# Fitting a minibinder to the helices of a Legionellales phosphatase

A glutamate stood out at the edge of this site, carrying a negative charge beside a helical surface rich in leucine, isoleucine and threonine. The target was a phosphatase from unclassified Legionellales, possibly just one domain of it, and the binder was a 94-residue miniprotein. All structures and binding effects described here were computed, and none was measured.

Target sequence: MRWYFALLGFFATALCADTIDNYVNISNHITTMEMKADRDSQTWARSARNVLAITNESIAETLLETNRIAANAGHPLFCMPQKLTLDASTIRNLLDKALKANPELQSSKDRPTISEIATLAVIEAFPCQKTARYNALKGFDNTSTMQHKEG

Starting binder: SEPELRRRALLYNAYAIQETLLRLGHLDPVLEVIERFMARHPDDSPEGRDFARRFGAFLRHLRAGDREAALAAIRRVPGEPFRRFARALERYLA

Predicted structure:
Amino acid sequence: MRWYFALLGFFATALCADTIDNYVNISNHITTMEMKADRDSQTWARSARNVLAITNESIAETLLETNRIAANAGHPLFCMPQKLTLDASTIRNLLDKALKANPELQSSKDRPTISEIATLAVIEAFPCQKTARYNALKGFDNTSTMQHKEG
Amino acid sequence: SEPELRRRALLYNAYAIQETLLRLGHLDPVLEVIERFMARHPDDSPEGRDFARRFGAFLRHLRAGDREAALAAIRRVPGEPFRRFARALERYLA
């Protein structure tokens, strides 16, 4: 119970619209804390990893539910291949890929959220038709596209 | 607790995702998700239930083309984080 309250307080803003820059900073800090020998650093790192995993799992679940509804209405938002499922690890991999391909996202004046980037990345990664790739992520250099750093 | 953390993560990410999809033009699936998802997975707070109703009303008025009624539905939302989400919807209309 005590460590749950500490975690909840630590990640309250992250769960309410965590930005890409915060996500990257937290991920880097996890790596740093895992290299330390003391128990408190190791406990913090494990707890922070769990909160990020829960966050990515919630993003995947929400996108699947929204897409199911859209697909039932005849207009799917994205189309998963039959042998792939959208889960927390897929969301993490898509976020990592998007950040590697678009490093400017971390310093964008728009301060995009991980939910927003993950949504765009899933739609781009799993198109429902054979069309040329559309890179919606490149639009975040423009303040008119994303006016608020918190979402 | 971890179940409480999971419920909160689902709720907050759902709103951020739906606002993104709304900005991409997907009003009808967003509206259905807001009404279905909130009904099946009731929020654990009166403020959360109130905001879900307001978001649904906002989207219904948007679909009807009534911008003033949409804006009115999300005014005076009490309490974070719902006030922040309401402000994002207001800016979407601007």

The binder's first helix ran along the site and paired R23 with that glutamate, target E116. Its second helix covered target E65, T66, I69 and A70. This design was the first running best.

## 1. E2K and T20I

Together, E2K and T20I were predicted to impair binding greatly. Binder K2 lost the glutamate's contact with target I54. Binder I20 kept target E116 and T119 and added L120, but binder L21 left target T66, and binder E19 approached the like charge of target E116. Neither mutation could be blamed alone, and both were dropped.

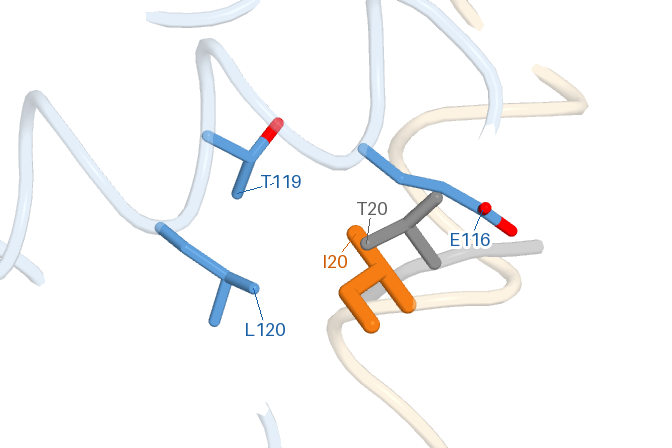
T20I beside target E116, T119 and L120, with the old side chain gray, the new one orange and target residues blue. Only one of the repeated predictions is pictured each time, with dashes for its possible hydrogen bonds; a bond that most other predictions lack is treated as absent in the text.

## 2. A16R and L21A

The pair A16R and L21A was predicted to impair binding severely and was discarded. Binder L21 had rested against target T66, L77 and T119, whereas alanine only grazed L77. Binder R16 made only glancing contacts, the pose shifted, and binder N13 lost its hydrogen bond to target S115. Removing the leucine's nonpolar bulk plausibly contributed.

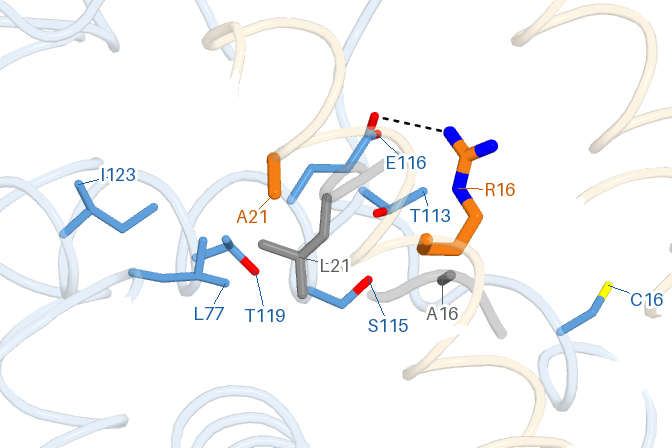
L21A and A16R, with target residues including L77, S115, E116 and T119.

## 3. N13H and R40E

With N13H and R40E, predicted binding was about unchanged, so the start remained the running best. In a shifted pose, binder H13 reached target C16 and D18 and kept the hydrogen bond to S115, but lost those to S58 and the T55 backbone. Binder E40 gave up the salt bridge to target E65. A gain and a loss may have cancelled.

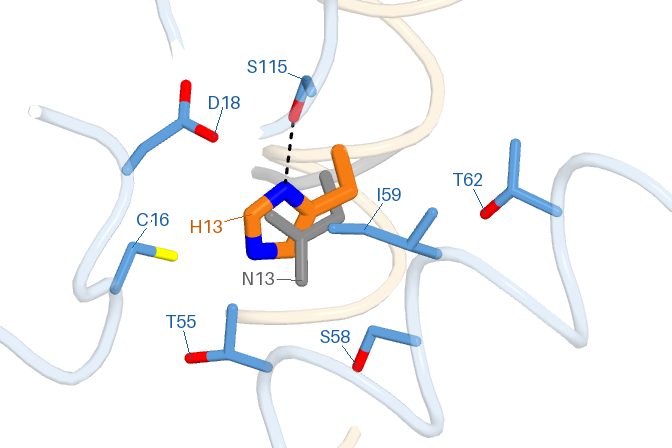
N13H among target residues including D18, T55, S58, I59 and S115.

## 4. R23L and R91Q

R23L with R91Q was predicted to impair binding and was not kept. Binder position 23 traded its salt bridge with target E116 for contact with target F140, while position 91 had no lasting contact either way. The pose moved and binder R84 paired with target D18, apparently without making up the loss.

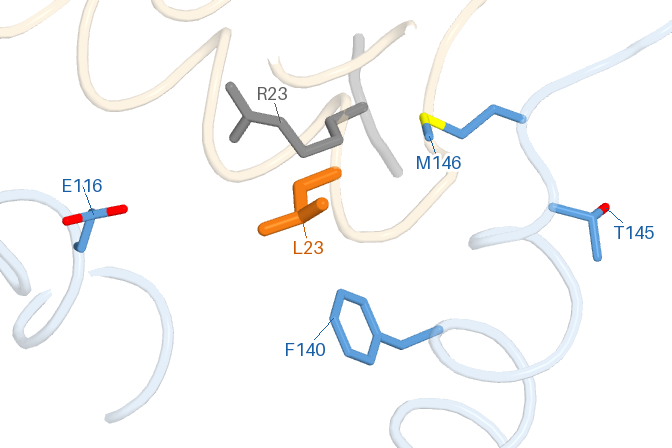
R23L with target E116, F140, T145 and M146.

## 5. F82R

F82R was predicted to impair binding greatly and was set aside. Neither side chain held a contact with the target, although binder N13 lost its hydrogen bond to target S58. Replacing an aromatic ring with a charge may have disturbed the binder's own packing in this sequence.

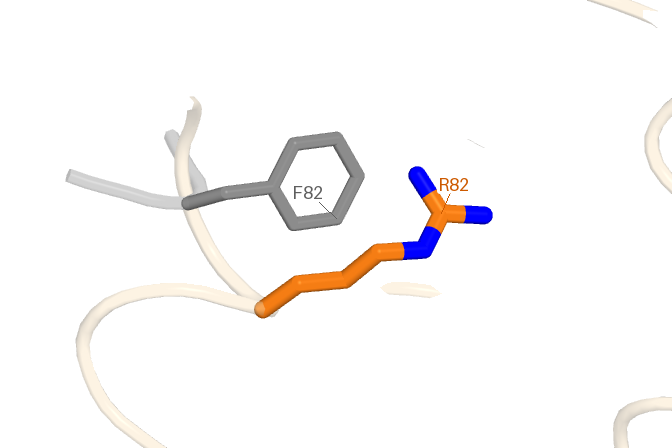
F82R, with no target residue near enough to draw.

## 6. L89T

The mutation L89T was predicted to impair binding, leaving the running best in place. This position in the binder's fifth helix engaged the target neither before nor after, so the contacts did not explain the result.

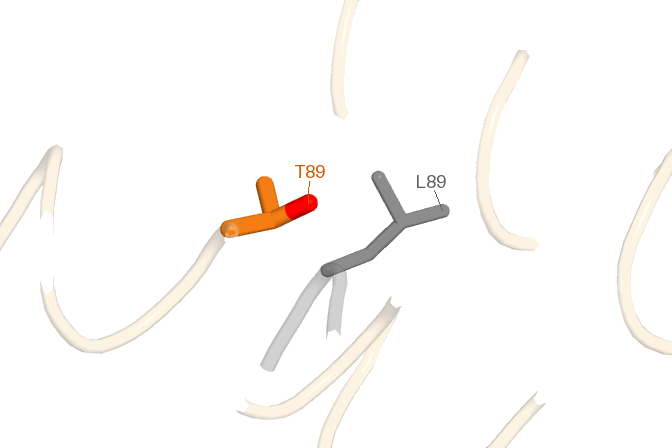
L89T, with no target residue within drawing range.

## 7. A16K

A16K left predicted binding essentially the same and was not adopted. Alanine had brushed target S115, and lysine merely skimmed T113 and S115. Binder E2 also slipped off target I54, at no evident cost.

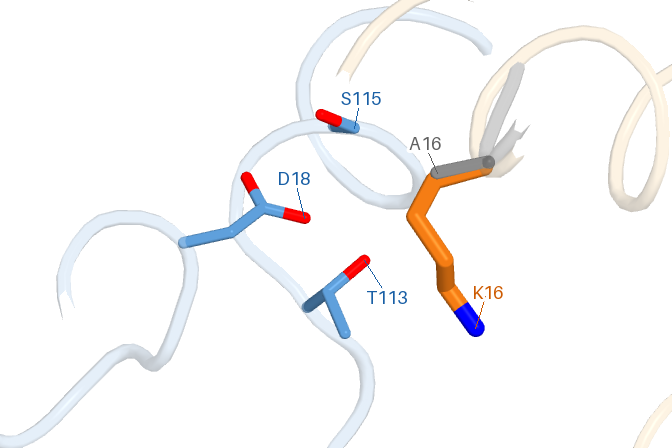
A16K with target D18, T113 and S115.

## 8. A16K, R23E and F82R

Combining A16K, R23E and F82R was predicted to improve binding and gave a new running best. The pose shifted, binder K16 settled against target T113, and binder Y12 reached target D18. Binder position 23 lost its salt bridge to target E116, but binder R84 took over that partner. Binder R82 still had no stable contact.

Alone, A16K had been neutral and F82R very harmful, so the gain probably depended on R23E or on the combination. Single mutations can be poor guides when the pose moves.

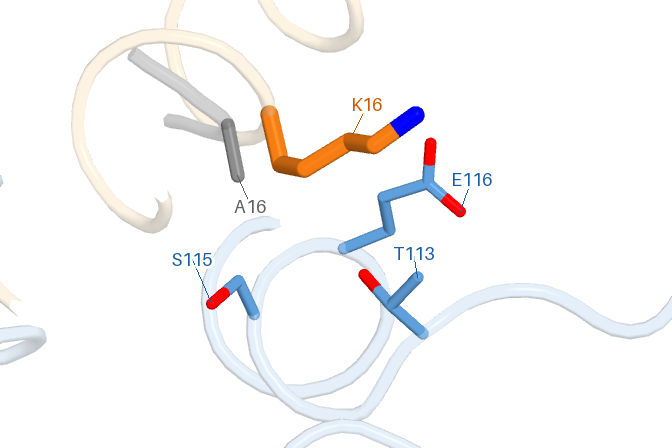
A16K with target T113, S115 and E116.

## 9. Q18K

Q18K was predicted to impair binding sharply and was rejected. The binder's glutamine had hydrogen bonded to target T66, while lysine found no steady partner. As the pose shifted, binder L21, P29 and E32 parted from target T119, A70 and I69, respectively. The neutral amide probably helped seat both helices.

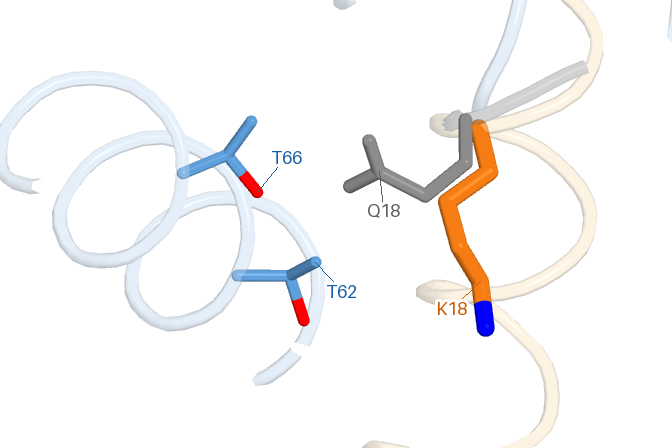
Q18K beside target T62 and T66.

## 10. R84N

R84N was predicted to impair binding greatly, so arginine stayed. The salt bridge from the binder's fifth helix to target E116 disappeared, presumably because the short, neutral asparagine supplied neither the reach nor the charge.

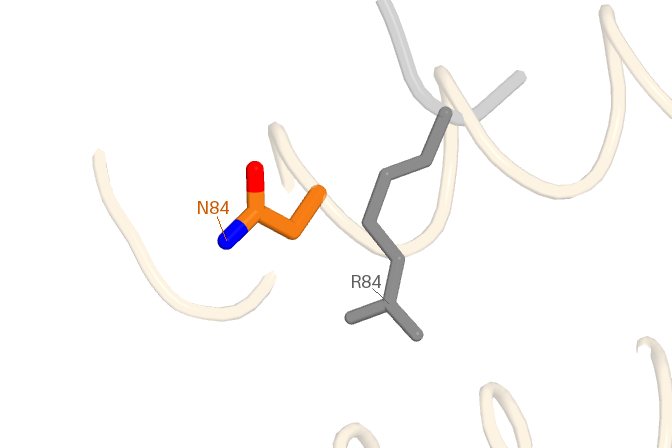
R84N, with the old binder laid onto the new pose and no target residue near enough to draw.

## 11. D43M

The loop mutation D43M was predicted to impair binding and was dropped. Neither residue had a lasting target contact. However, target E116 lost its bridge to binder R84 and lay near the negative binder E23, suggesting an indirect electrostatic cost.

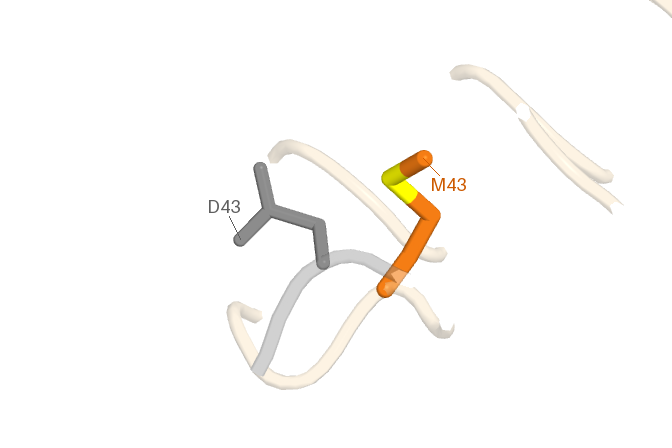
D43M, with the old binder overlaid on the new pose and no target residue in drawing range.

## 12. V33F and S45Q

V33F and S45Q together were predicted to improve binding, and both entered the running best. Binder V33 had touched target T66 and I69, while the larger ring spread across T62, E65 and I69. Binder position 45 stayed off the interface. Broader packing was the likelier cause, though V33F was never tried alone.

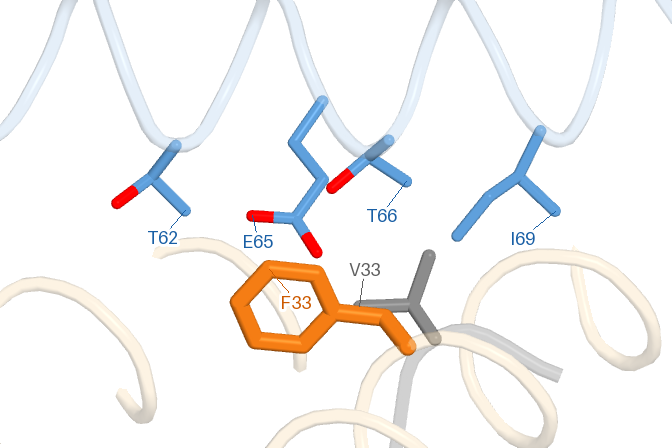
V33F with target T62, E65, T66 and I69.

## 13. E32D

E32D made little difference to predicted binding and was not carried forward. Both acidic side chains lay against target I69, so this contact seemed to tolerate the shorter one.

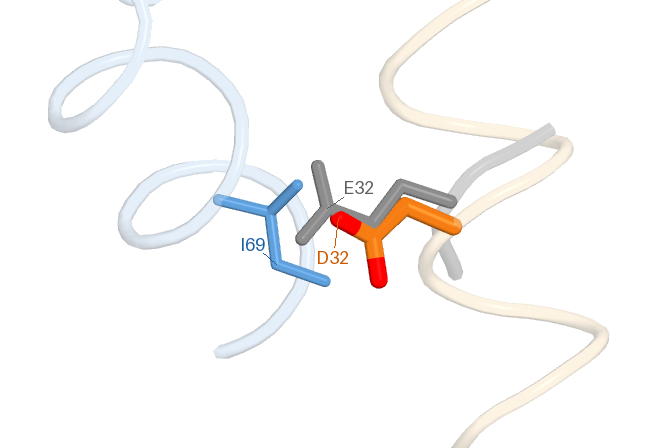
E32D beside target I69.

## 14. N13H

On its own, N13H was predicted to improve binding, and it joined the running best. Binder N13 had by now retained only its hydrogen bond to target S115. Histidine preserved that bond and fitted its ring against target D18, T55, S58 and I59. Nearby, binder T20 exchanged target L120 for E116, and binder K16 left target T113.

In step 3, the same mutation had cost other hydrogen bonds and come with R40E, either of which might have hidden a benefit.

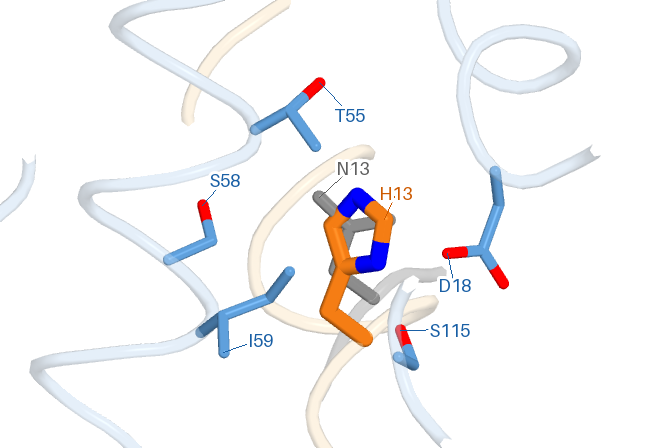
N13H among target D18, T55, S58, I59 and S115.

## 15. A14R, I17L and H26N

The trio A14R, I17L and H26N was predicted to impair binding severely and was discarded. Binder R14 gained a salt bridge to target E65 and pressed against T62, which alanine had only brushed. Binder L17 and N26 kept their predecessors' partners, with L17 adding target S115. Yet the pose shifted, separating binder H13 from target T55 and binder F33 from target T62. The arginine may have crowded a surface that was already filled.

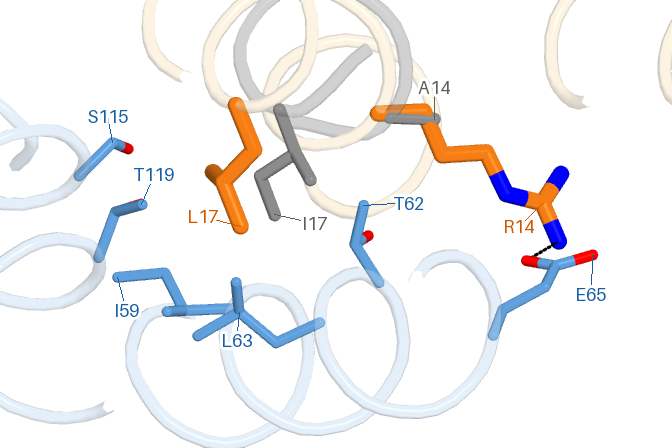
I17L and A14R, with target residues including I59, T62, L63 and E65.

## 16. R36S and R40S

After R36S and R40S, predicted binding was about level, and the running best stood. Binder position 36 lost contact with target I69 but escaped the like charge of target R68. The salt bridges from binder R40 to target E65 and from binder R84 to target E116 both vanished, while binder K16 regained target T113. Reduced repulsion may have offset the losses.

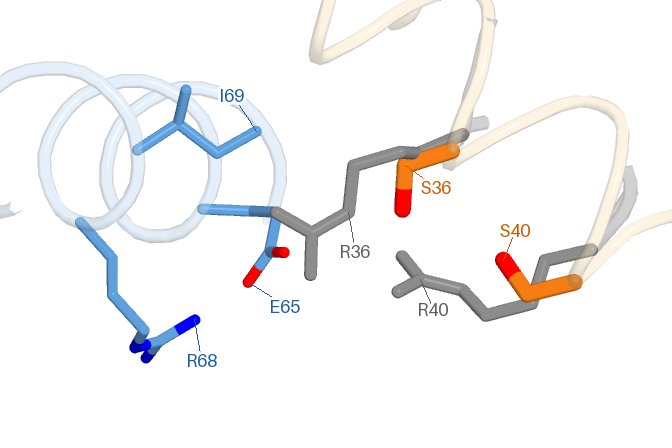
R36S and R40S with target E65, R68 and I69.

## What this target wants from a binder

The best design came from step 14 and carried N13H, A16K, R23E, V33F, S45Q and F82R. It was predicted to bind far better than the start, with a confidently modelled interface.

Final binder: SEPELRRRALLYHAYKIQETLLELGHLDPVLEFIERFMARHPDDQPEGRDFARRFGAFLRHLRAGDREAALAAIRRVPGEPRRRFARALERYLA

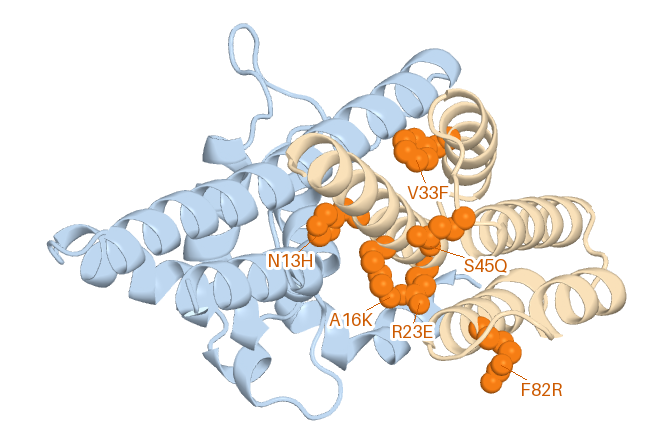
The final complex, with the target pale blue, the binder pale orange and side chains that differ from the start as orange spheres.

On the binder's first helix, the predictions favored histidine at 13, combining ring packing with a hydrogen bond to target S115, and glutamine at 18 for target T66. Nonpolar binder residues I17, L21 and L24 covered target I59, L63, L77 and L120. On the second helix, they favored the design with phenylalanine at 33, spanning target T62, E65, T66 and I69.

They also generally favored an arginine within reach of target E116, supplied first by binder position 23 and later by 84, although step 16 showed that losing this bridge need not carry a net cost. Binder positions 32, 36 and 40 tolerated the changes tried.

The predictions argued against lysine at binder position 18 and, less certainly because other mutations came along, against shrinking 21 or placing a bulky charge at 14. They also called for care at binder positions 43, 82 and 89, where single mutations impaired modelled binding without any steady contact with the target.